# Substitutions in a nanobody modelled against an HTH arsR-type domain

The target was an HTH arsR-type domain-containing protein from unclassified Candidatus Saccharibacteria.

Target sequence: MMNVRQVEKIVKGFANRRRIQILMIIENNPGITLYEIAQKAKIRFRNASEHTRKLAEAELIVKKYKAQTVEHRLTDRGRKALKFCRIIE

Starting nanobody, numbered sequentially along the chain: QVQLVESGGGLVQPGGSLRLSCAASGSTSSIHSMGWYRQAPGEQRESVASMFIDGGTYYADSVKGRFTISRDNAKNTVALQMNSLKPEDTAVYYCHAVSDYSGDFYQYWGQGTQVTVSS

All structures and binding outcomes below were predicted from models of the interface, and none was measured.

## 1. Binder positions 52 and 54

Phe52→Val + Asp54→Arg was predicted to weaken binding greatly relative to the parent sequence, and gave no reliable pose. In CDR2, Phe52 had packed against target Tyr65, Gln68, Thr69 and Val70, while Asp54 formed a salt bridge with target Lys63 and a hydrogen bond with Tyr65. Lost bulk and charge repulsion could each have contributed.

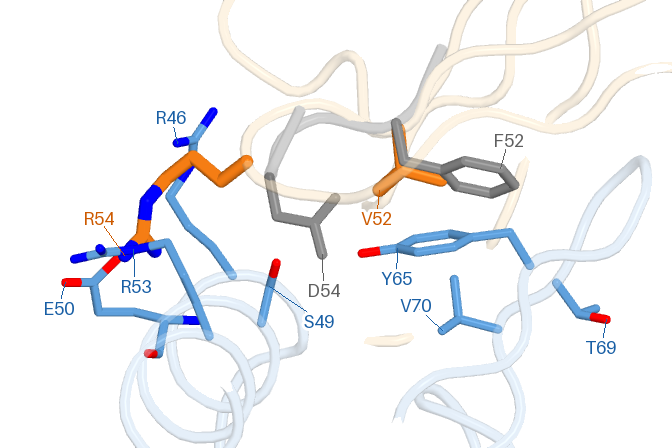
Phe52→Val + Asp54→Arg on the parent pose near target Tyr65, Thr69 and Val70, with old side chains gray, new ones orange and target residues blue. Only one of the repeated predictions is pictured each time, with dashes for its possible hydrogen bonds; some don't hold up in repeat predictions, and the text doesn't count them.

## 2. Binder positions 56 and 58

Gly56→Asn + Tyr58→Leu came out far behind in the prediction, without a dependable placement. In CDR2, Gly56 had only grazed target Tyr65, but Tyr58 lay against target Tyr65, Lys66 and Ala67. Leucine may have covered this surface less well than a flat ring.

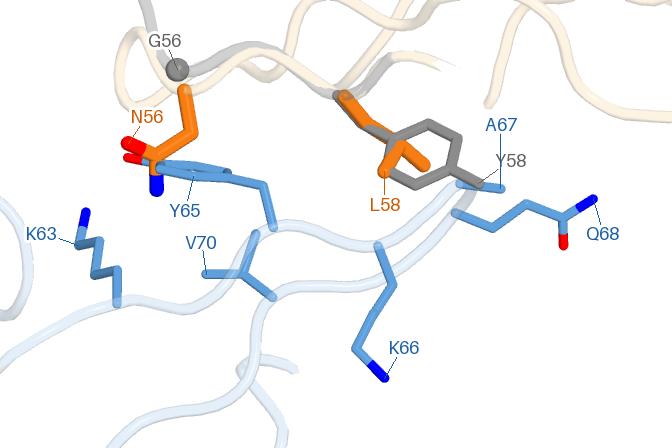
Gly56→Asn + Tyr58→Leu on the parent pose near target Tyr65, Lys66 and Ala67.

## 3. Binder positions 30, 58 and 100

Ser30→Gly + Tyr58→Leu + Asp100→Tyr underperformed severely in silico and could not be placed reliably. Ser30 in CDR1 had made no stable contact, whereas Asp100 in CDR3 rested on target Phe45. The recurrence of Leu58 cast suspicion on it without isolating its effect.

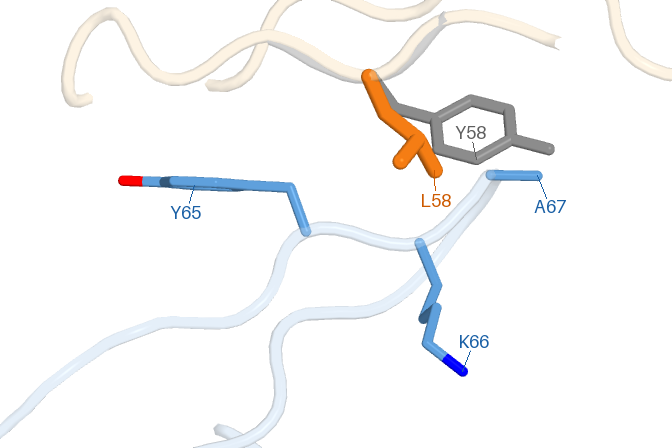
Tyr58→Leu on the parent pose beside target Tyr65, Lys66 and Ala67.

## 4. Binder positions 54 and 56

With Asp54→Asn + Gly56→Asn, the modelled interface deteriorated sharply and the pose became uncertain. Asparagine keeps the size of aspartate but lacks the charge that paired with target Lys63. Replacing the flexible glycine may also have strained CDR2.

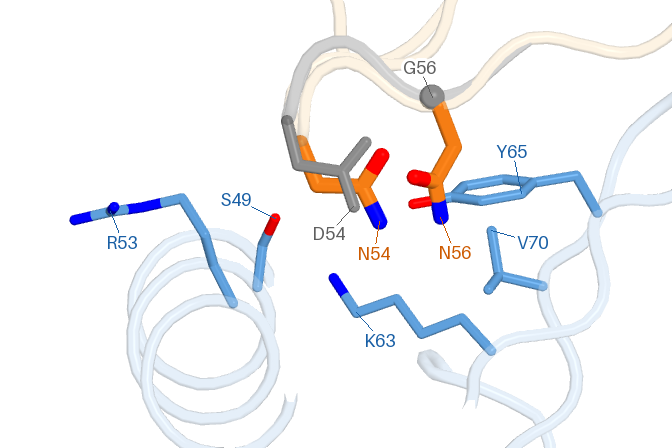
Asp54→Asn + Gly56→Asn on the parent pose near target Lys63 and Tyr65.

## 5. Binder positions 50 and 58

Ser50→Ile + Tyr58→Ser was predicted to be strongly deleterious, yielding no credible complex. Ser50 in CDR2 had hydrogen-bonded to the backbone of target Ala67, which an isoleucine side chain cannot do. Serine at 58 also removed the ring covering the same target loop.

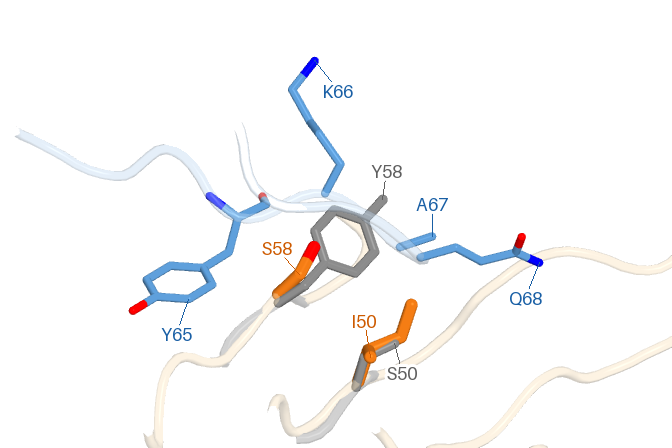
Ser50→Ile + Tyr58→Ser on the parent pose near target Lys66, Ala67 and Gln68.

## 6. Binder positions 53, 54 and 107

Ile53→Leu + Asp54→Ser + Gln107→Met fell far behind in the prediction, with no settled pose. Ile53 had only brushed target Arg46 and Ser49. Likelier costs were the loss of the charge facing target Lys63 and of the hydrogen bond from Gln107, in CDR3, to target Gln68.

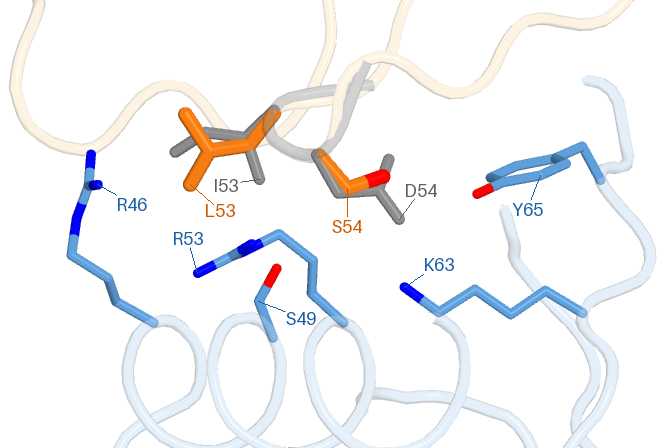
Ile53→Leu + Asp54→Ser on the parent pose near target Arg46, Ser49 and Lys63.

## 7. Binder positions 31, 58 and 103

Ile31→Leu + Tyr58→Val + Gly103→Arg was predicted to weaken binding substantially, and its placement was unreliable. Ile31 had lightly touched target Arg46, and Gly103 target Tyr35 and Gln39. Only Tyr58 had packed firmly, making its shortening a plausible cause.

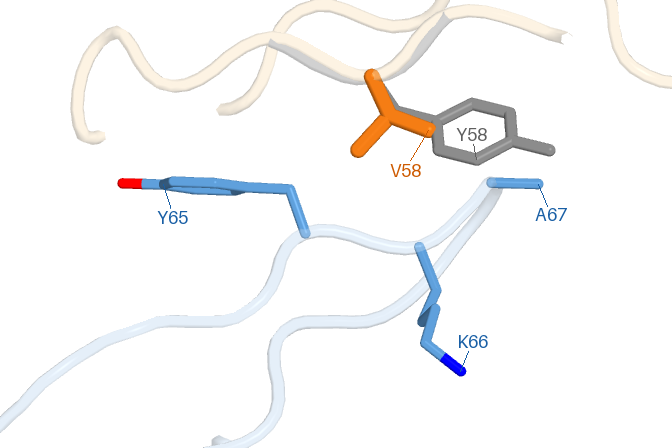
Tyr58→Val on the parent pose beside target Tyr65, Lys66 and Ala67.

## 8. Binder positions 50 and 58

Ser50→Arg + Tyr58→Leu underperformed by a wide margin in silico, producing no trustworthy pose. A long arginine may not have fitted where serine met the backbone of target Ala67, although Leu58 could also have been responsible.

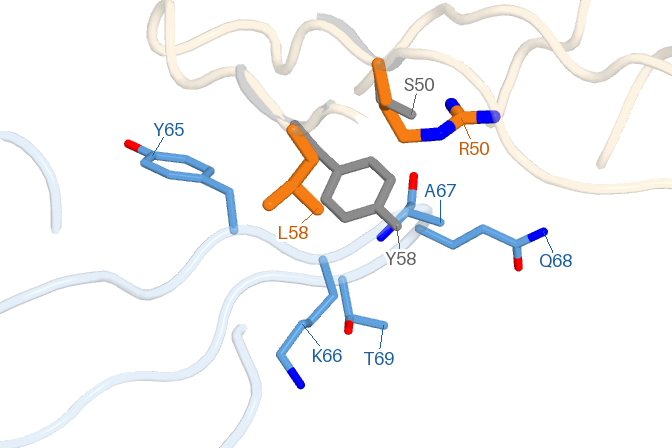
Ser50→Arg + Tyr58→Leu on the parent pose near target Lys66, Ala67 and Gln68.

## 9. Binder positions 31, 53 and 58

For Ile31→Leu + Ile53→Thr + Tyr58→Phe, the modelled interface deteriorated greatly and no pose was well supported. Phenylalanine preserved the ring at 58, and both isoleucines had been marginal contacts near target Arg46, so the contacts did not explain the result.

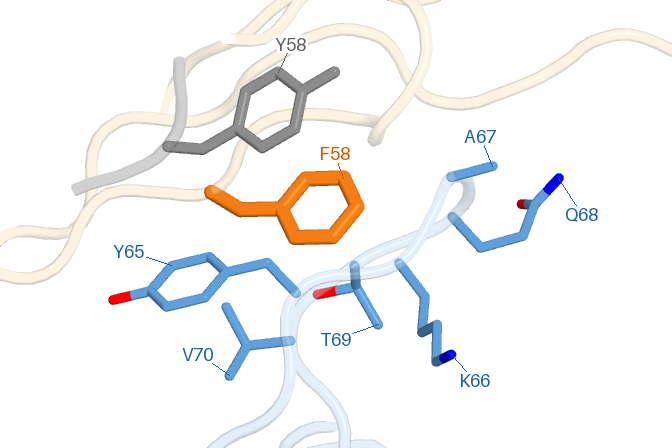
Tyr58→Phe with target Tyr65, Lys66 and Ala67.

## 10. Binder positions 32, 54 and 100

His32→Ile + Asp54→Asn + Asp100→Phe was predicted to be highly deleterious, leaving the pose unresolved. His32 in CDR1 and Asp100 had both packed on target Phe45, a reasonable partner for hydrophobic replacements. Neutralizing the charge opposite target Lys63 may have outweighed any benefit.

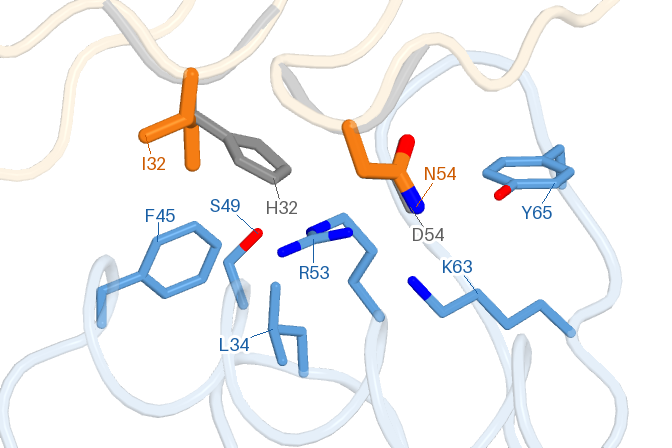
His32→Ile + Asp54→Asn on the parent pose near target Phe45, Lys63 and Tyr65.

## 11. Binder positions 29, 32 and 33

Ser29→Trp + His32→Leu + Ser33→Leu was predicted to strengthen binding and became the parent sequence. Within CDR1, Trp29 retained a backbone hydrogen bond to target Arg46, Leu32 kept the packing on target Phe45, and Leu33 reached target Gln68, where serine had made no lasting contact.

Target Arg46 also gained a backbone hydrogen bond with binder Ile31 and packing from Ile53. Binder Asp100 lost its packing on target Phe45, and binder Gln107 its bond to target Gln68. A better-seated CDR1 apparently compensated, though no single substitution could be credited.

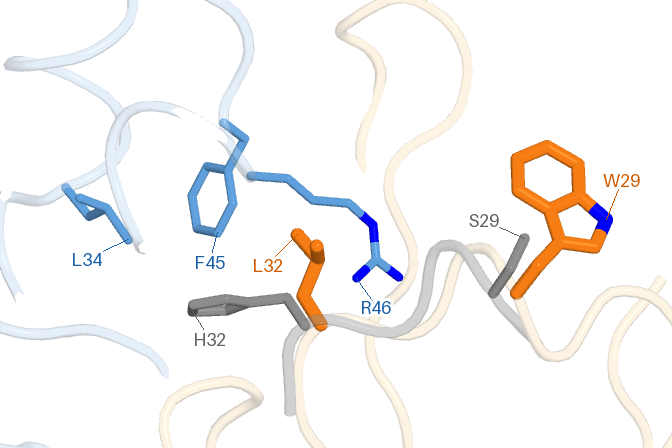
Ser29→Trp + His32→Leu with target Leu34, Phe45 and Arg46.

## 12. Binder positions 30, 32 and 33

Ser30→Thr + Leu32→Met + Leu33→Met came out far behind the new parent sequence in the prediction. The methionines still packed on target Phe45 and Gln68, and position 30 still skimmed target Arg46. However, binder Trp29, Ile31 and Ile53 lost their interactions with Arg46, suggesting that the loop had shifted.

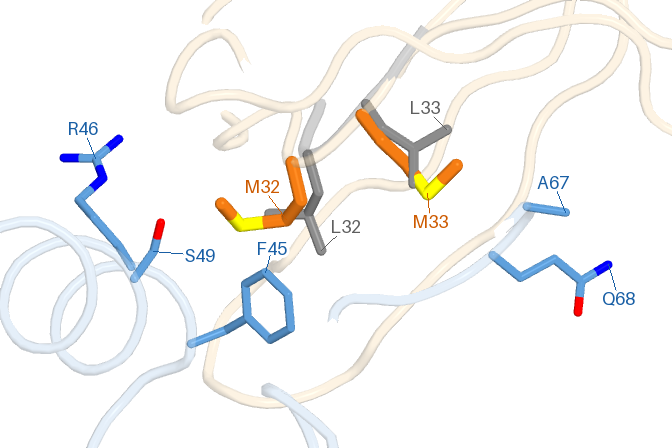
Leu32→Met + Leu33→Met with target Phe45, Arg46 and Gln68.

## 13. Binder positions 33 and 58

Leu33→Phe + Tyr58→His underperformed in silico. Phe33 still met target Gln68, and His58 still covered target Tyr65, Lys66 and Ala67. Binder His96 in CDR3 lost its packing on Gln68, perhaps crowded out by the larger residue at 33.

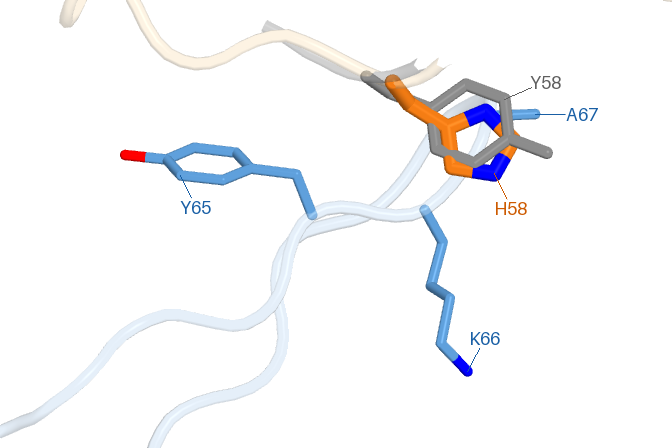
Tyr58→His with target Tyr65, Lys66 and Ala67.

## 14. Binder positions 32 and 100

With Leu32→Ile + Asp100→Glu, the modelled interface improved, and both substitutions were carried forward. Ile32 maintained the packing on target Phe45, while Glu100 packed against this ring, which aspartate had scarcely reached in the parent sequence. The extra methylene probably helped, but the branched isoleucine may also have fitted better.

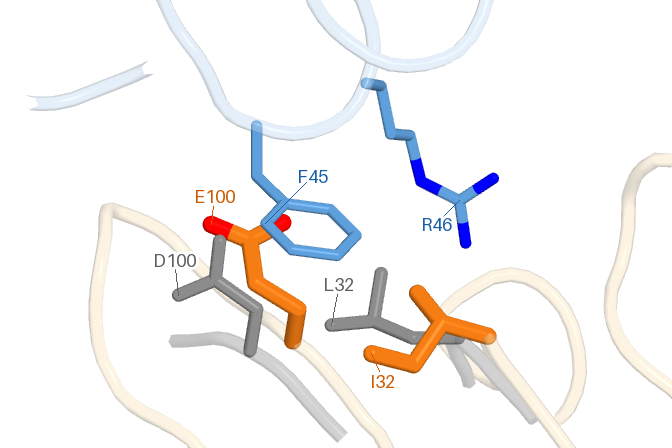
Leu32→Ile + Asp100→Glu with target Phe45 and Arg46.

## 15. Binder positions 52, 98 and 105

Phe52→Trp + Val98→Tyr + Phe105→Tyr was predicted to be deleterious. Trp52 retained the packing partners of phenylalanine and added a hydrogen bond to the backbone of target Lys66. In CDR3, position 98 remained marginal to target Gln68, and Tyr105 packed on target Tyr35 and Phe45 as Phe105 had. These contacts did not account for the decline.

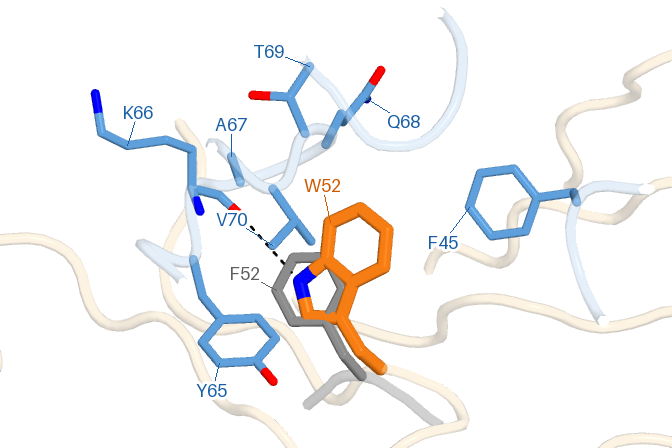
Phe52→Trp with target Tyr65, Lys66, Gln68, Thr69 and Val70.

## 16. Binder positions 56 and 58

Gly56→Asp + Tyr58→Pro was predicted to weaken binding drastically and gave no convincing placement. Besides removing the ring that lay on target Tyr65, Lys66 and Ala67, the pair restricted backbone freedom and may have distorted CDR2.

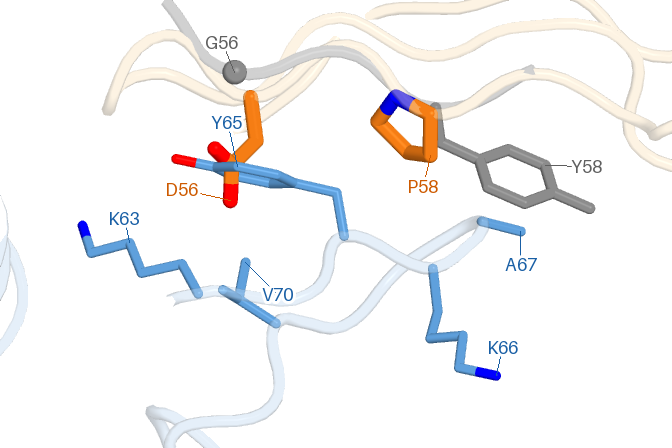
Gly56→Asp + Tyr58→Pro on the parent pose near target Tyr65, Lys66 and Ala67.

## 17. Binder positions 33, 58 and 100

Leu33→Tyr + Tyr58→Leu + Glu100→Trp underperformed heavily in silico, and the nanobody adopted a different pose. Tyr33 packed on target Phe84 and Ile88, and Leu58 had no consistent partner. Trp100 packed on target Met2, Val7 and Lys80 and hydrogen-bonded to the Met2 backbone. These contacts apparently made a poor replacement for those around target Phe45 and Gln68.

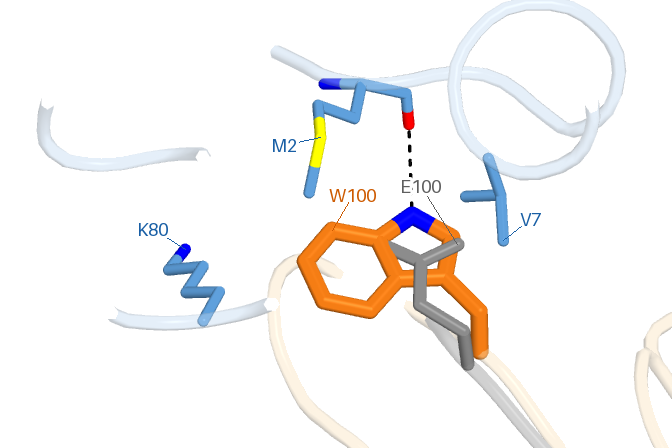
Glu100→Trp with target Met2, Val7 and Lys80, the parent binder laid onto the new pose.

## 18. Binder positions 33 and 100

On reverting Leu33→Ser + Glu100→Asp, the modelled interface deteriorated markedly. Ser33 no longer packed on target Gln68, and Asp100 made only slight contact with target Phe45. The result supported the inference that side-chain reach mattered at one or both positions.

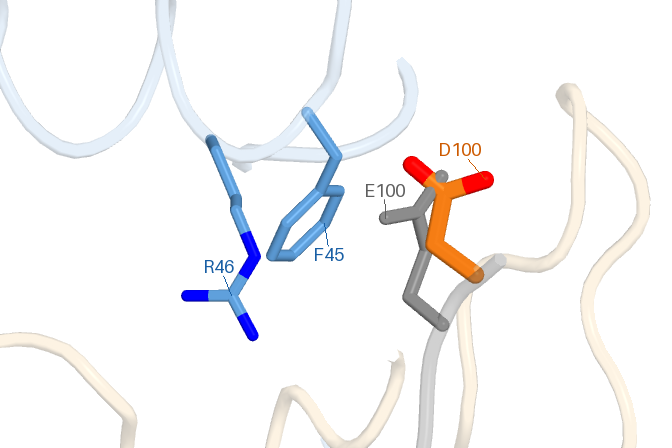
Glu100→Asp with target Phe45 and Arg46.

## 19. Binder positions 50 and 52

Ser50→Pro + Phe52→Gly came out far behind in the prediction, lacking a reliable pose. The pair removed the hydroxyl that bonded to target Ala67 and the ring that packed on target Tyr65, Gln68, Thr69 and Val70, probably depriving CDR2 of its anchorage.

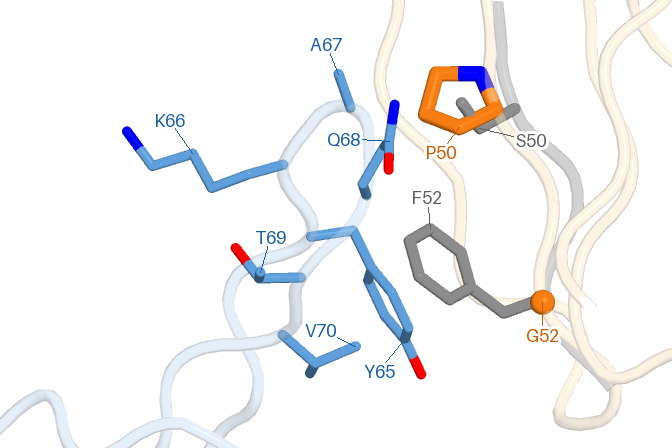
Ser50→Pro + Phe52→Gly on the parent pose near target Tyr65, Ala67, Gln68 and Val70.

## The final design and the target's preferences

The best design was variant 14, carrying Ser29→Trp + His32→Ile + Ser33→Leu + Asp100→Glu. It came out far ahead of the starting nanobody in the prediction, although its modelled interface was only moderately confident.

Final sequence: QVQLVESGGGLVQPGGSLRLSCAASGSTWSIILMGWYRQAPGEQRESVASMFIDGGTYYADSVKGRFTISRDNAKNTVALQMNSLKPEDTAVYYCHAVSEYSGDFYQYWGQGTQVTVSS

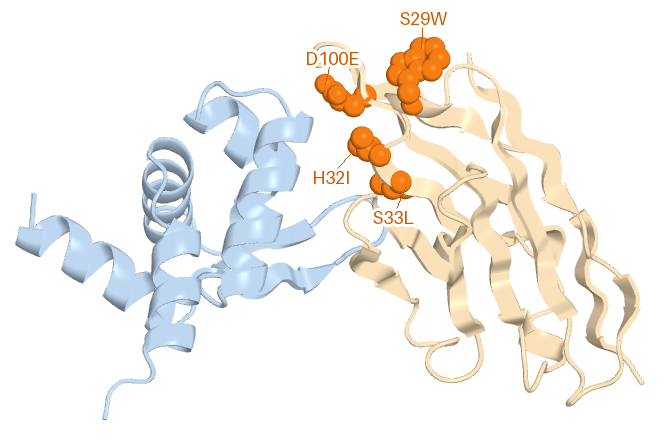
The final complex, with the target pale blue, the binder pale orange and side chains differing from the start as orange spheres.

Along the target's strand and loop from Lys63 to Val70, the predictions favored the original CDR2. It supplied a small hydroxyl at 50 for the Ala67 backbone, phenylalanine at 52, a carboxylate at 54 for Lys63, and tyrosine at 58 over Tyr65, Lys66 and Ala67. Target Gln68 was held by a hydrogen bond from framework Tyr37 and by packing from binder Leu33, Phe52 and His96.

On the target helix, the predictions favored surrounding Phe45 with a branched aliphatic residue at binder position 32, the reach of glutamate at 100 and the ring of Phe105, which also met target Tyr35. Target Arg46 formed backbone hydrogen bonds with binder residues 29 to 31, so loop shape probably mattered more there than side-chain identity.

The predictions argued against removing the charge at binder position 54, replacing Ser50, Phe52, Gly56 or Tyr58, or exchanging Leu33 for a smaller, more flexible or aromatic residue. Because every variant combined substitutions, these preferences remained inferences about individual positions.